An antibody Fv against a DUF1033 family protein

The starting design was an antibody Fv, modelled against a DUF1033 family protein from Bacilli. Every structure and binding outcome here was computed, and none was measured.

The target, possibly one domain of the protein: MYEVIYMKADFEPWWMFEGWEEEVLSRQTFFDECHAMNFLEETLSNLRVKYKNESVKKNCFFAFWSENEKLSCEACSDDLQIYHGIILLFEGRPYSKWK

The starting Fv: VH: EVQLVQSGPELKKPGASVKVSCKASGYTFTDGSLNWVRQAPGQGLEWMGWIIPVLSSITYADDFKGRFVFSLDTSVSTAYLQISSLKAEDTAVYYCERQYKTSNWGQGTLVTVSS VL: DIQVTQSPSSLSASVGDRVTITCITSTDVQNFLNWYQQKPGKVPKLLISGVSNLQPGVPSRFSGSGSGTDFTLTISSLQPEDVATYYCLQDQDLYDTFGQGTKVEIK

Modelled complex:
């Protein structure tokens, strides 16, 4: 069971903070690895068109952002950066193609 | 305020087992990831693997697949490292480390394996 | 696995000297390169995350630079309390990799 998760938060997806699931906007499930990878690649291609900044961690956490998309924070010294996160899971765990 | 307190030193014979504990306080235990790191006497740091508590996910580095088992008990905010079939080359200090934007280290647990 | 090569393996310098430690990775790790300090008899401590982000309480004489595969830790004016072994760590890949360490001593 593969999952491609899209989230939008003021933190990068690889932190996996408690409560991170509240920031999830969509979750797509696949039984077949090829279908999951095709969906992931199409999703990443679309995000790369929209956002000029990208970081990838552990080959399964993707963060996209624009420097002008921020959240106002009165208690903070600066505005909070908004991230568009993609997470690839296999059997509920971070995907590992190297096994 | 964040603290990782590890169990005390262990002296073991080859072939025995050991279980090192890492008790966390000062934060929500499931927040962030937990790493295990080894340092043999006079040697550098070796990353052994990590746990993502919110996913119940465990990853072992290649050299630590087999005799090394990570586990959690969230009811007591404690992580465990179990090493079975101890060898002399397992003699090292074992650290737990929490990553949550910053880094917090346990004090280390010396495991000595000698005949 | 990503290989991480630190140089030098040891160095000796005088108080006030500029010290440079290099870390080279076998593949591009973007900005996922961290620096740790381990003083004699102490636990490791994170100094710098994400190439150049100083951790709270770390003196400003420490700085990090680089990108991709080539990274540098610089101590602009070495102090006696900086005697330690320094490690880089890449955490971009599935497995984290420490460099072998650089032991820094005072002449």
């Amino acid at each position: 069971m593969y999952e491609v998760i899209y989230m939008k938060a003021d933190f990068e997806p690889w932190w996996m903070f408690e409560g991170w699931e509240e920031e999830v906007l969509s979750r797509q499930t696949f039984f077949d690895e090829c279908h999951a990878m095709n969906f992931l690649e199409e999703t990443l291609s679309n995000l790369r068109v929209k956002y000029k900044n990208e970081s990838v961690k552990k080959n399964c956490f993707f963060a996209f952002w624009s420097e002008n998309e921020k959240l106002s924070c009165e208690a903070c010294s600066d505005d909070l950066q908004i991230y568009h996160g993609i997470i690839l899971l296999f059997e509920g765990r971070p995907y590992s193609k190297w096994k | 305020e964040v603290q990782l307190v590890q169990s005390g030193p262990e002296l073991k014979k080859p072939g025995a087992s050991v279980k090192v504990s890492c008790k966390a306080s000062g934060y929500t235990f499931t927040d962030g990831s937990l790493n295990w790191v080894r340092q043999a006497p006079g040697q550098g740091l070796e990353w052994m693997g990590w746990i993502i508590p919110v996913l119940s996910s465990i990853t072992y580095a290649d050299d630590f697949k087999g005799r090394f088992v990570f586990s959690l008990d969230t009811s007591v905010s404690t992580a465990y490292l179990q090493i079975s079939s101890l060898k002399a080359e397992d003699t090292a200090v074992y650290y737990c480390e929490r990553q949550y934007k910053t880094s917090n280290w346990g004090q280390g647990t010396l495991v000595t394996v000698s005949s | 696995d990503i290989q991480v090569t630190q140089s030098p393996s040891s160095l000796s310098a005088s108080v006030g000297d500029r010290v440079t430690i290099t870390c080279i990775t076998s593949t591009d790790v973007q900005n996922f390169l961290n620096w740790y300090q381990q003083k004699p008899g102490k636990v490791p401590k994170l100094l710098i995350s994400g190439v150049s982000n100083l951790q709270p309480g770390v003196p400003s004489r420490f700085s990090g630079s680089g990108s991709g595969t080539d990274f540098t830790l610089t101590i602009s004016s070495l102090q006696p309390e900086d005697v330690a072994t320094y490690y880089c760590l890449q955490d971009q890949d599935l497995y984290d990799t420490f460099g072998q360490g650089t032991k820094v001593e005072i002449k």

Numbering runs sequentially along each chain. Binder residues are marked heavy or light, and all others belong to the target.

The heavy chain lay over the target loop from Trp14 to Glu18 and reached Trp20, Arg93 and Pro94. The light chain ran along Ser55 to Lys58, where light Asp91 and light Asp96 formed salt bridges with Lys57 and Lys58, respectively. Each round tested one mutation against the incumbent, the best design up to that point.

Round 1. Here is what heavy serine 57 to aspartate did: it lowered predicted affinity. The serine, in CDR-H2, had rested against Arg93. An acid beside an arginine might seem attractive, but the variant could not be placed reliably, so the cause stayed uncertain.

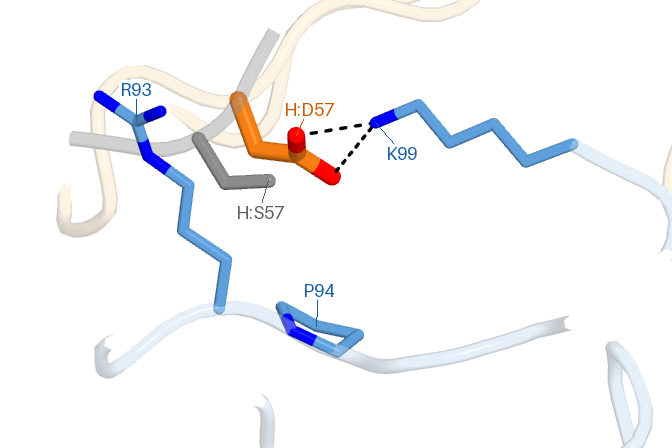
Heavy serine 57 to aspartate near Arg93, Pro94 and Lys99, with the old side chain gray, the new one orange and target residues blue. In every panel, a dashed line is a polar contact in that particular model; only those that persist from model to model count as bonds in the text.

Round 2. In the model, light glutamine 92 to methionine made the binder less sticky toward the target. This CDR-L3 glutamine had hydrogen-bonded to the Val56 backbone while its own backbone paired with that of Lys58. No dependable pose emerged, but methionine lacks the amide that probably anchored the side chain.

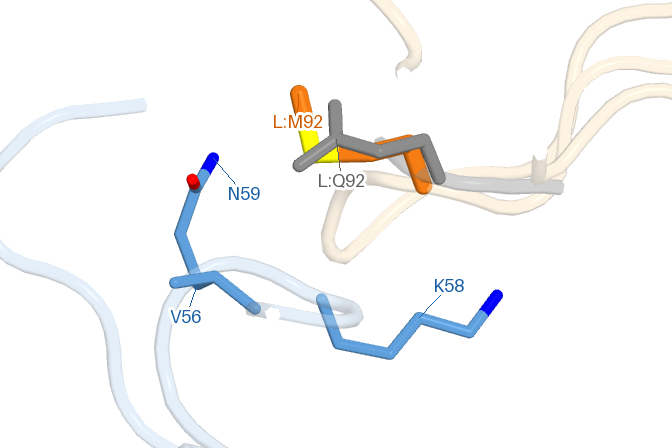
Light glutamine 92 to methionine, beside Val56, Lys58 and Asn59.

Round 3. Next came light aspartate 91 to arginine. Verdict: a large predicted loss. The aspartate had packed against Lys57 and paired with its charge. The variant's placement was uncertain, though putting a bulky cation beside that lysine plausibly turned attraction into repulsion.

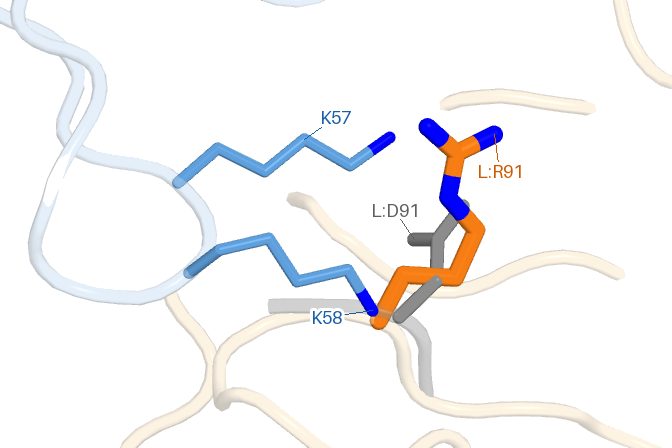
Light aspartate 91 to arginine, overlaid on the earlier design's pose, with Lys57 and Lys58.

Round 4. Changing light leucine 94 to phenylalanine raised predicted affinity. The leucine, in CDR-L3, had touched Ser96 and Trp98. The ring kept Ser96 and traded Trp98 for Lys58 and Lys99, perhaps because a flat face suits the hydrocarbon stems of lysines. This variant became the incumbent.

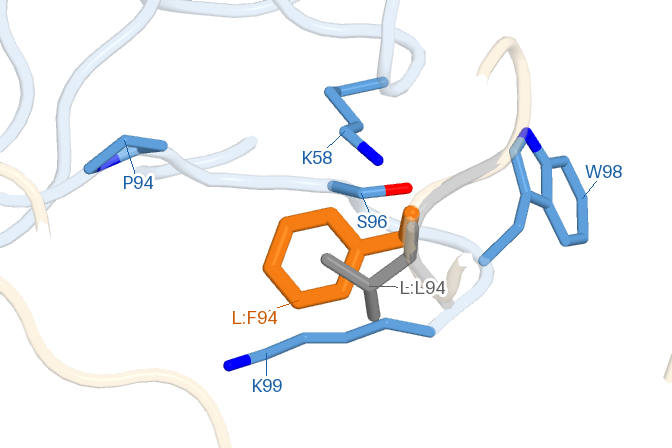
Light leucine 94 to phenylalanine, among Lys58, Pro94, Ser96, Trp98 and Lys99.

Round 5. Light phenylalanine 32 to tryptophan left the modelled binder less sticky. The CDR-L1 phenylalanine had packed against Trp14, Ser55 and Lys57. Tryptophan gave up Ser55 and hydrogen-bonded to the Val56 backbone, while light Gln30 and light Gln92 lost their bonds to that backbone. The larger ring seemed to displace useful neighbors.

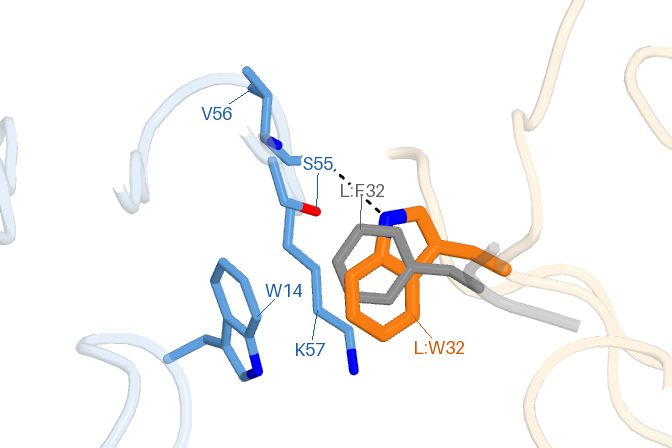
Light phenylalanine 32 to tryptophan, with Trp14, Ser55, Val56 and Lys57.

Round 6. For light phenylalanine 94 to asparagine, the computed verdict was a loss. Hydrogen bonds to Asn59 and Ser96 replaced the ring's packing, and heavy-chain contacts with Phe17 and Glu18 also slipped. Since phenylalanine had outperformed both leucine and asparagine, a broad nonpolar surface appeared to suit this position, and it stayed.

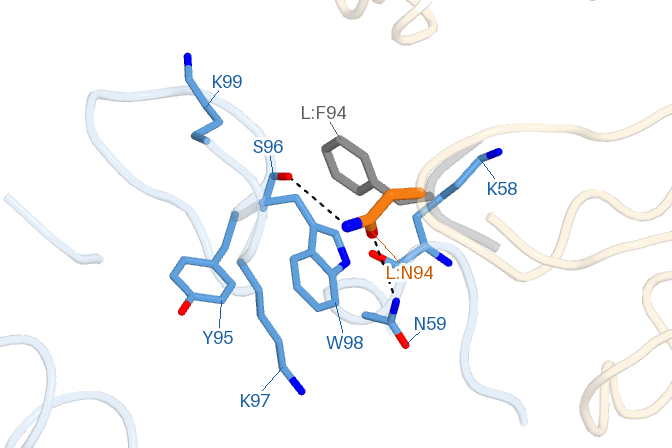
Light phenylalanine 94 to asparagine, near Lys58, Asn59, Ser96 and Lys99.

Round 7. Here is what light aspartate 93 to asparagine did: it lowered predicted affinity sharply. The hydrogen bond from this residue's backbone to Lys58 survived, although light Phe94 lost its packing on that lysine. The contacts hardly explained so large a drop. The negative charge may have mattered near this lysine-rich surface, even without a salt bridge.

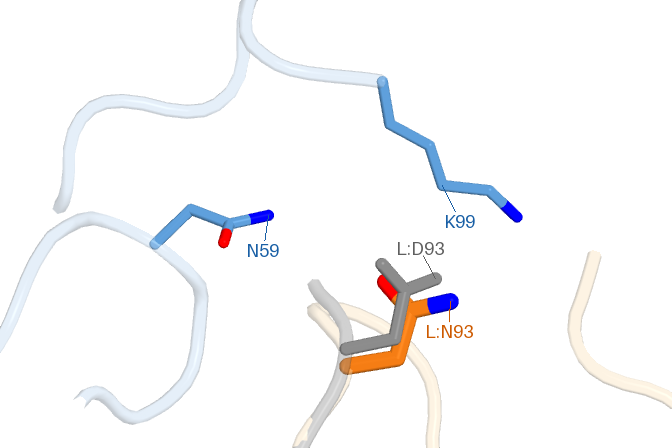
Light aspartate 93 to asparagine, with Asn59 and Lys99.

Round 8. With heavy tyrosine 100 to phenylalanine, the binder was predicted to be stickier. The CDR-H3 tyrosine had contacted Phe17, whereas phenylalanine reached Trp15 as well. Heavy Gly32 gained a backbone hydrogen bond with Met16, and heavy Val54 picked up Phe17 as heavy Lys101 let it go. Removing the hydroxyl probably let the ring settle into this aromatic patch. The mutation joined light Phe94 in the incumbent.

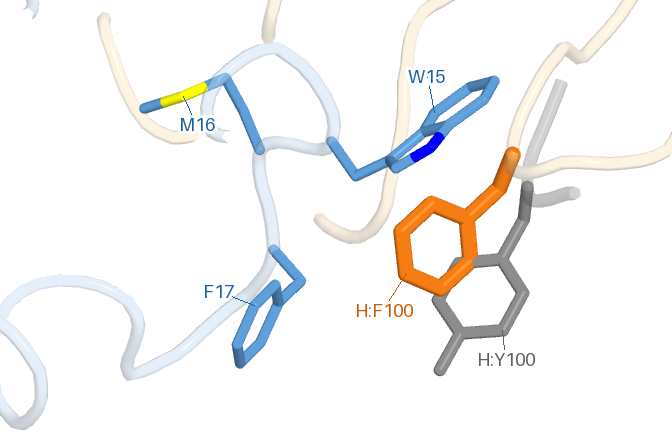
Heavy tyrosine 100 to phenylalanine, beside Trp15, Met16 and Phe17.

Round 9. Then came light aspartate 96 to glycine. Verdict: a large predicted loss. Glycine removed the carboxylate that had paired with Lys58 and may also have loosened CDR-L3. Without a trustworthy pose, those explanations could not be separated.

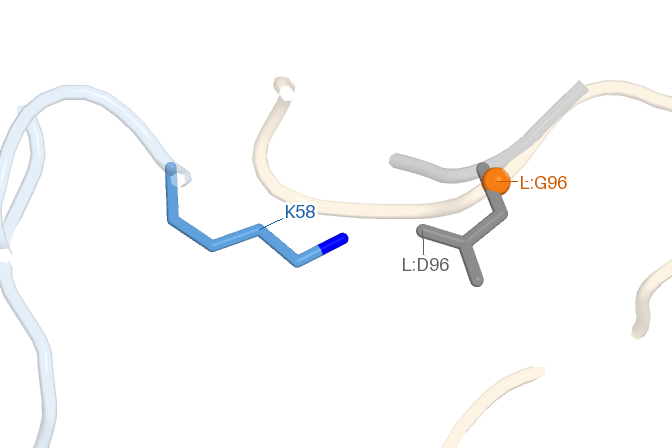
Light aspartate 96 to glycine, overlaid on the earlier design's pose, with Lys58.

Round 10. Mutating heavy serine 33 to tryptophan increased computed affinity. The CDR-H1 serine had made no lasting contact with the target. Tryptophan packed against Lys58 and Phe61 and hydrogen-bonded to the Trp14 backbone, while heavy Trp50 switched from Lys58 to Pro94. The indole apparently filled unused space and found a partner for its NH. It was carried forward into the incumbent.

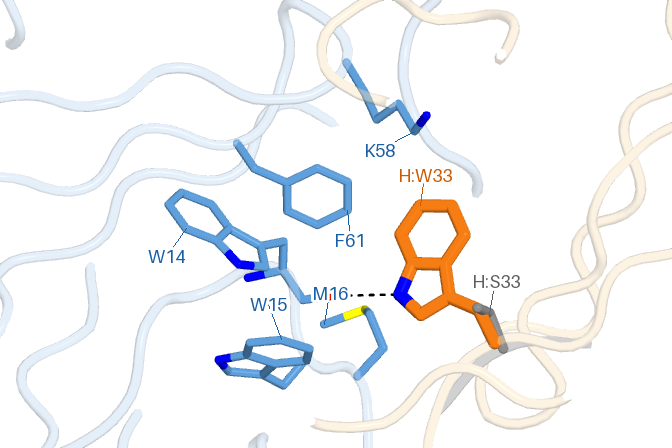
Heavy serine 33 to tryptophan, among Trp14, Trp15, Met16, Lys58 and Phe61.

Round 11. In the model, heavy leucine 55 to valine rendered the binder less sticky. The CDR-H2 leucine had spanned Met16 and Pro94, but valine reached only Met16. Heavy Trp50 also lost Pro94, and heavy Gly32 lost its bond to Met16. A new backbone bond from heavy Ser56 to Arg93 apparently could not make up for the shorter reach.

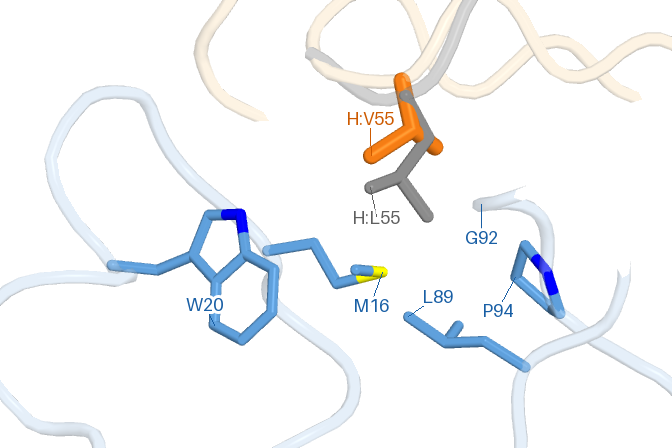
Heavy leucine 55 to valine, with Met16, Trp20, Leu89, Gly92 and Pro94.

Round 12. For heavy serine 56 to glutamate, the predicted verdict was neutral. Both residues only grazed Arg93, and no salt bridge formed. The side chain probably faced mostly solvent, and the incumbent kept its serine.

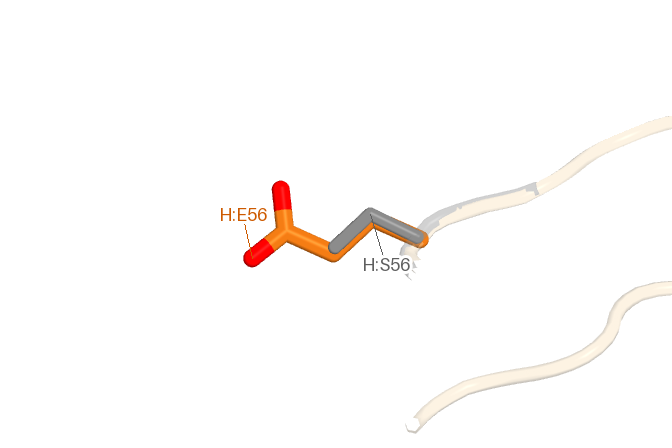
Heavy serine 56 to glutamate, with no target residue near enough to draw.

Round 13. Here is what heavy glycine 32 to arginine did: it cut predicted affinity steeply. Arginine packed on Phe17, but the glycine's backbone hydrogen bond with Met16 disappeared, and the design fell despite new contacts elsewhere. CDR-H1 may have needed glycine's small size or flexibility to lie so close to the target loop.

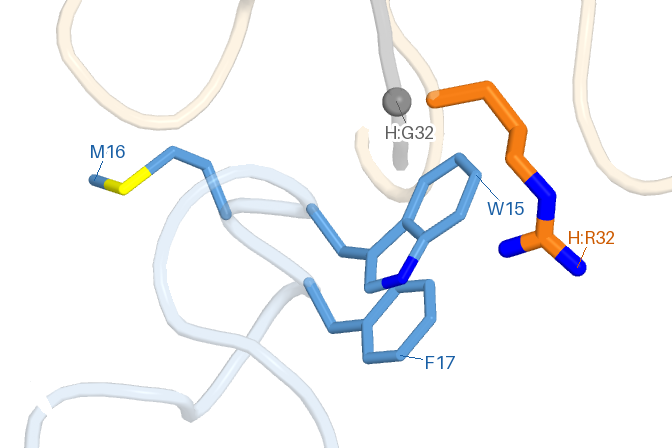
Heavy glycine 32 to arginine, beside Trp15, Met16 and Phe17.

Round 14. Heavy lysine 101 to glutamate made the modelled binder about as sticky as before. The CDR-H3 lysine had leaned on Trp15, which glutamate merely brushed. Light Asp93 gained a hydrogen bond to Asn59, and light Asp91 lost packing on Lys57. Neither charge seemed important at this position, and lysine remained.

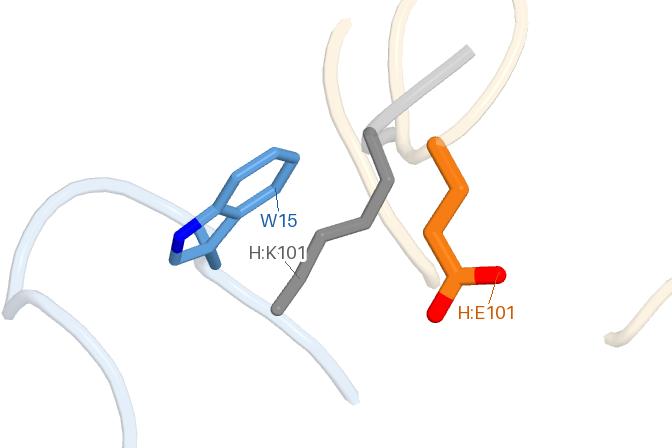
Heavy lysine 101 to glutamate, next to Trp15.

Round 15. With heavy aspartate 31 to asparagine, the computed verdict was neutral. Both CDR-H1 residues packed on Phe17 and hydrogen-bonded to the Glu18 backbone, suggesting that shape and polarity mattered more than charge. The incumbent stood.

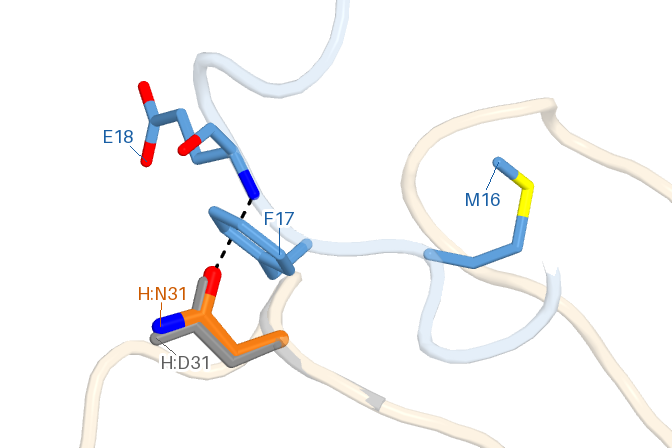
Heavy aspartate 31 to asparagine, with Met16, Phe17 and Glu18.

The best design was the one from round 10, combining light leucine 94 to phenylalanine, heavy tyrosine 100 to phenylalanine and heavy serine 33 to tryptophan. It was predicted to bind far better than the start, with a confidently modelled interface.

Its sequence: VH: EVQLVQSGPELKKPGASVKVSCKASGYTFTDGWLNWVRQAPGQGLEWMGWIIPVLSSITYADDFKGRFVFSLDTSVSTAYLQISSLKAEDTAVYYCERQFKTSNWGQGTLVTVSS VL: DIQVTQSPSSLSASVGDRVTITCITSTDVQNFLNWYQQKPGKVPKLLISGVSNLQPGVPSRFSGSGSGTDFTLTISSLQPEDVATYYCLQDQDFYDTFGQGTKVEIK

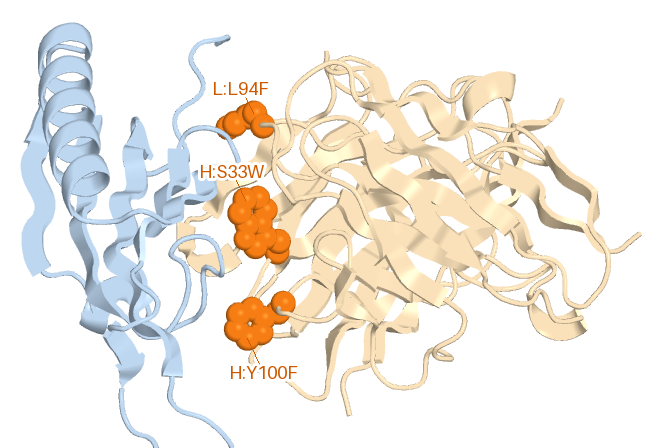
The final complex, with the target pale blue, the binder pale orange and the side chains that differ from the start as orange spheres.

So what did this target want? The predictions favored aromatic packing: tryptophan at heavy 33 against Lys58 and Phe61, phenylalanine at heavy 100 against Trp15 and Phe17, and phenylalanine at light 94 against Lys58, Pro94 and Ser96. They favored leucine's reach at heavy 55, across Met16 and Pro94. Around Lys57 and Lys58, they favored aspartates at light 91, 93 and 96, with glutamine at light 92 bonding to the Val56 backbone.

Heavy 31, 56 and 101 tolerated the charge changes tried, without predicted benefit. The models argued against removing or reversing the CDR-L3 negative charges, putting aspartate at heavy 57, and adding bulk where the fit already looked close, at heavy Gly32 and light Phe32.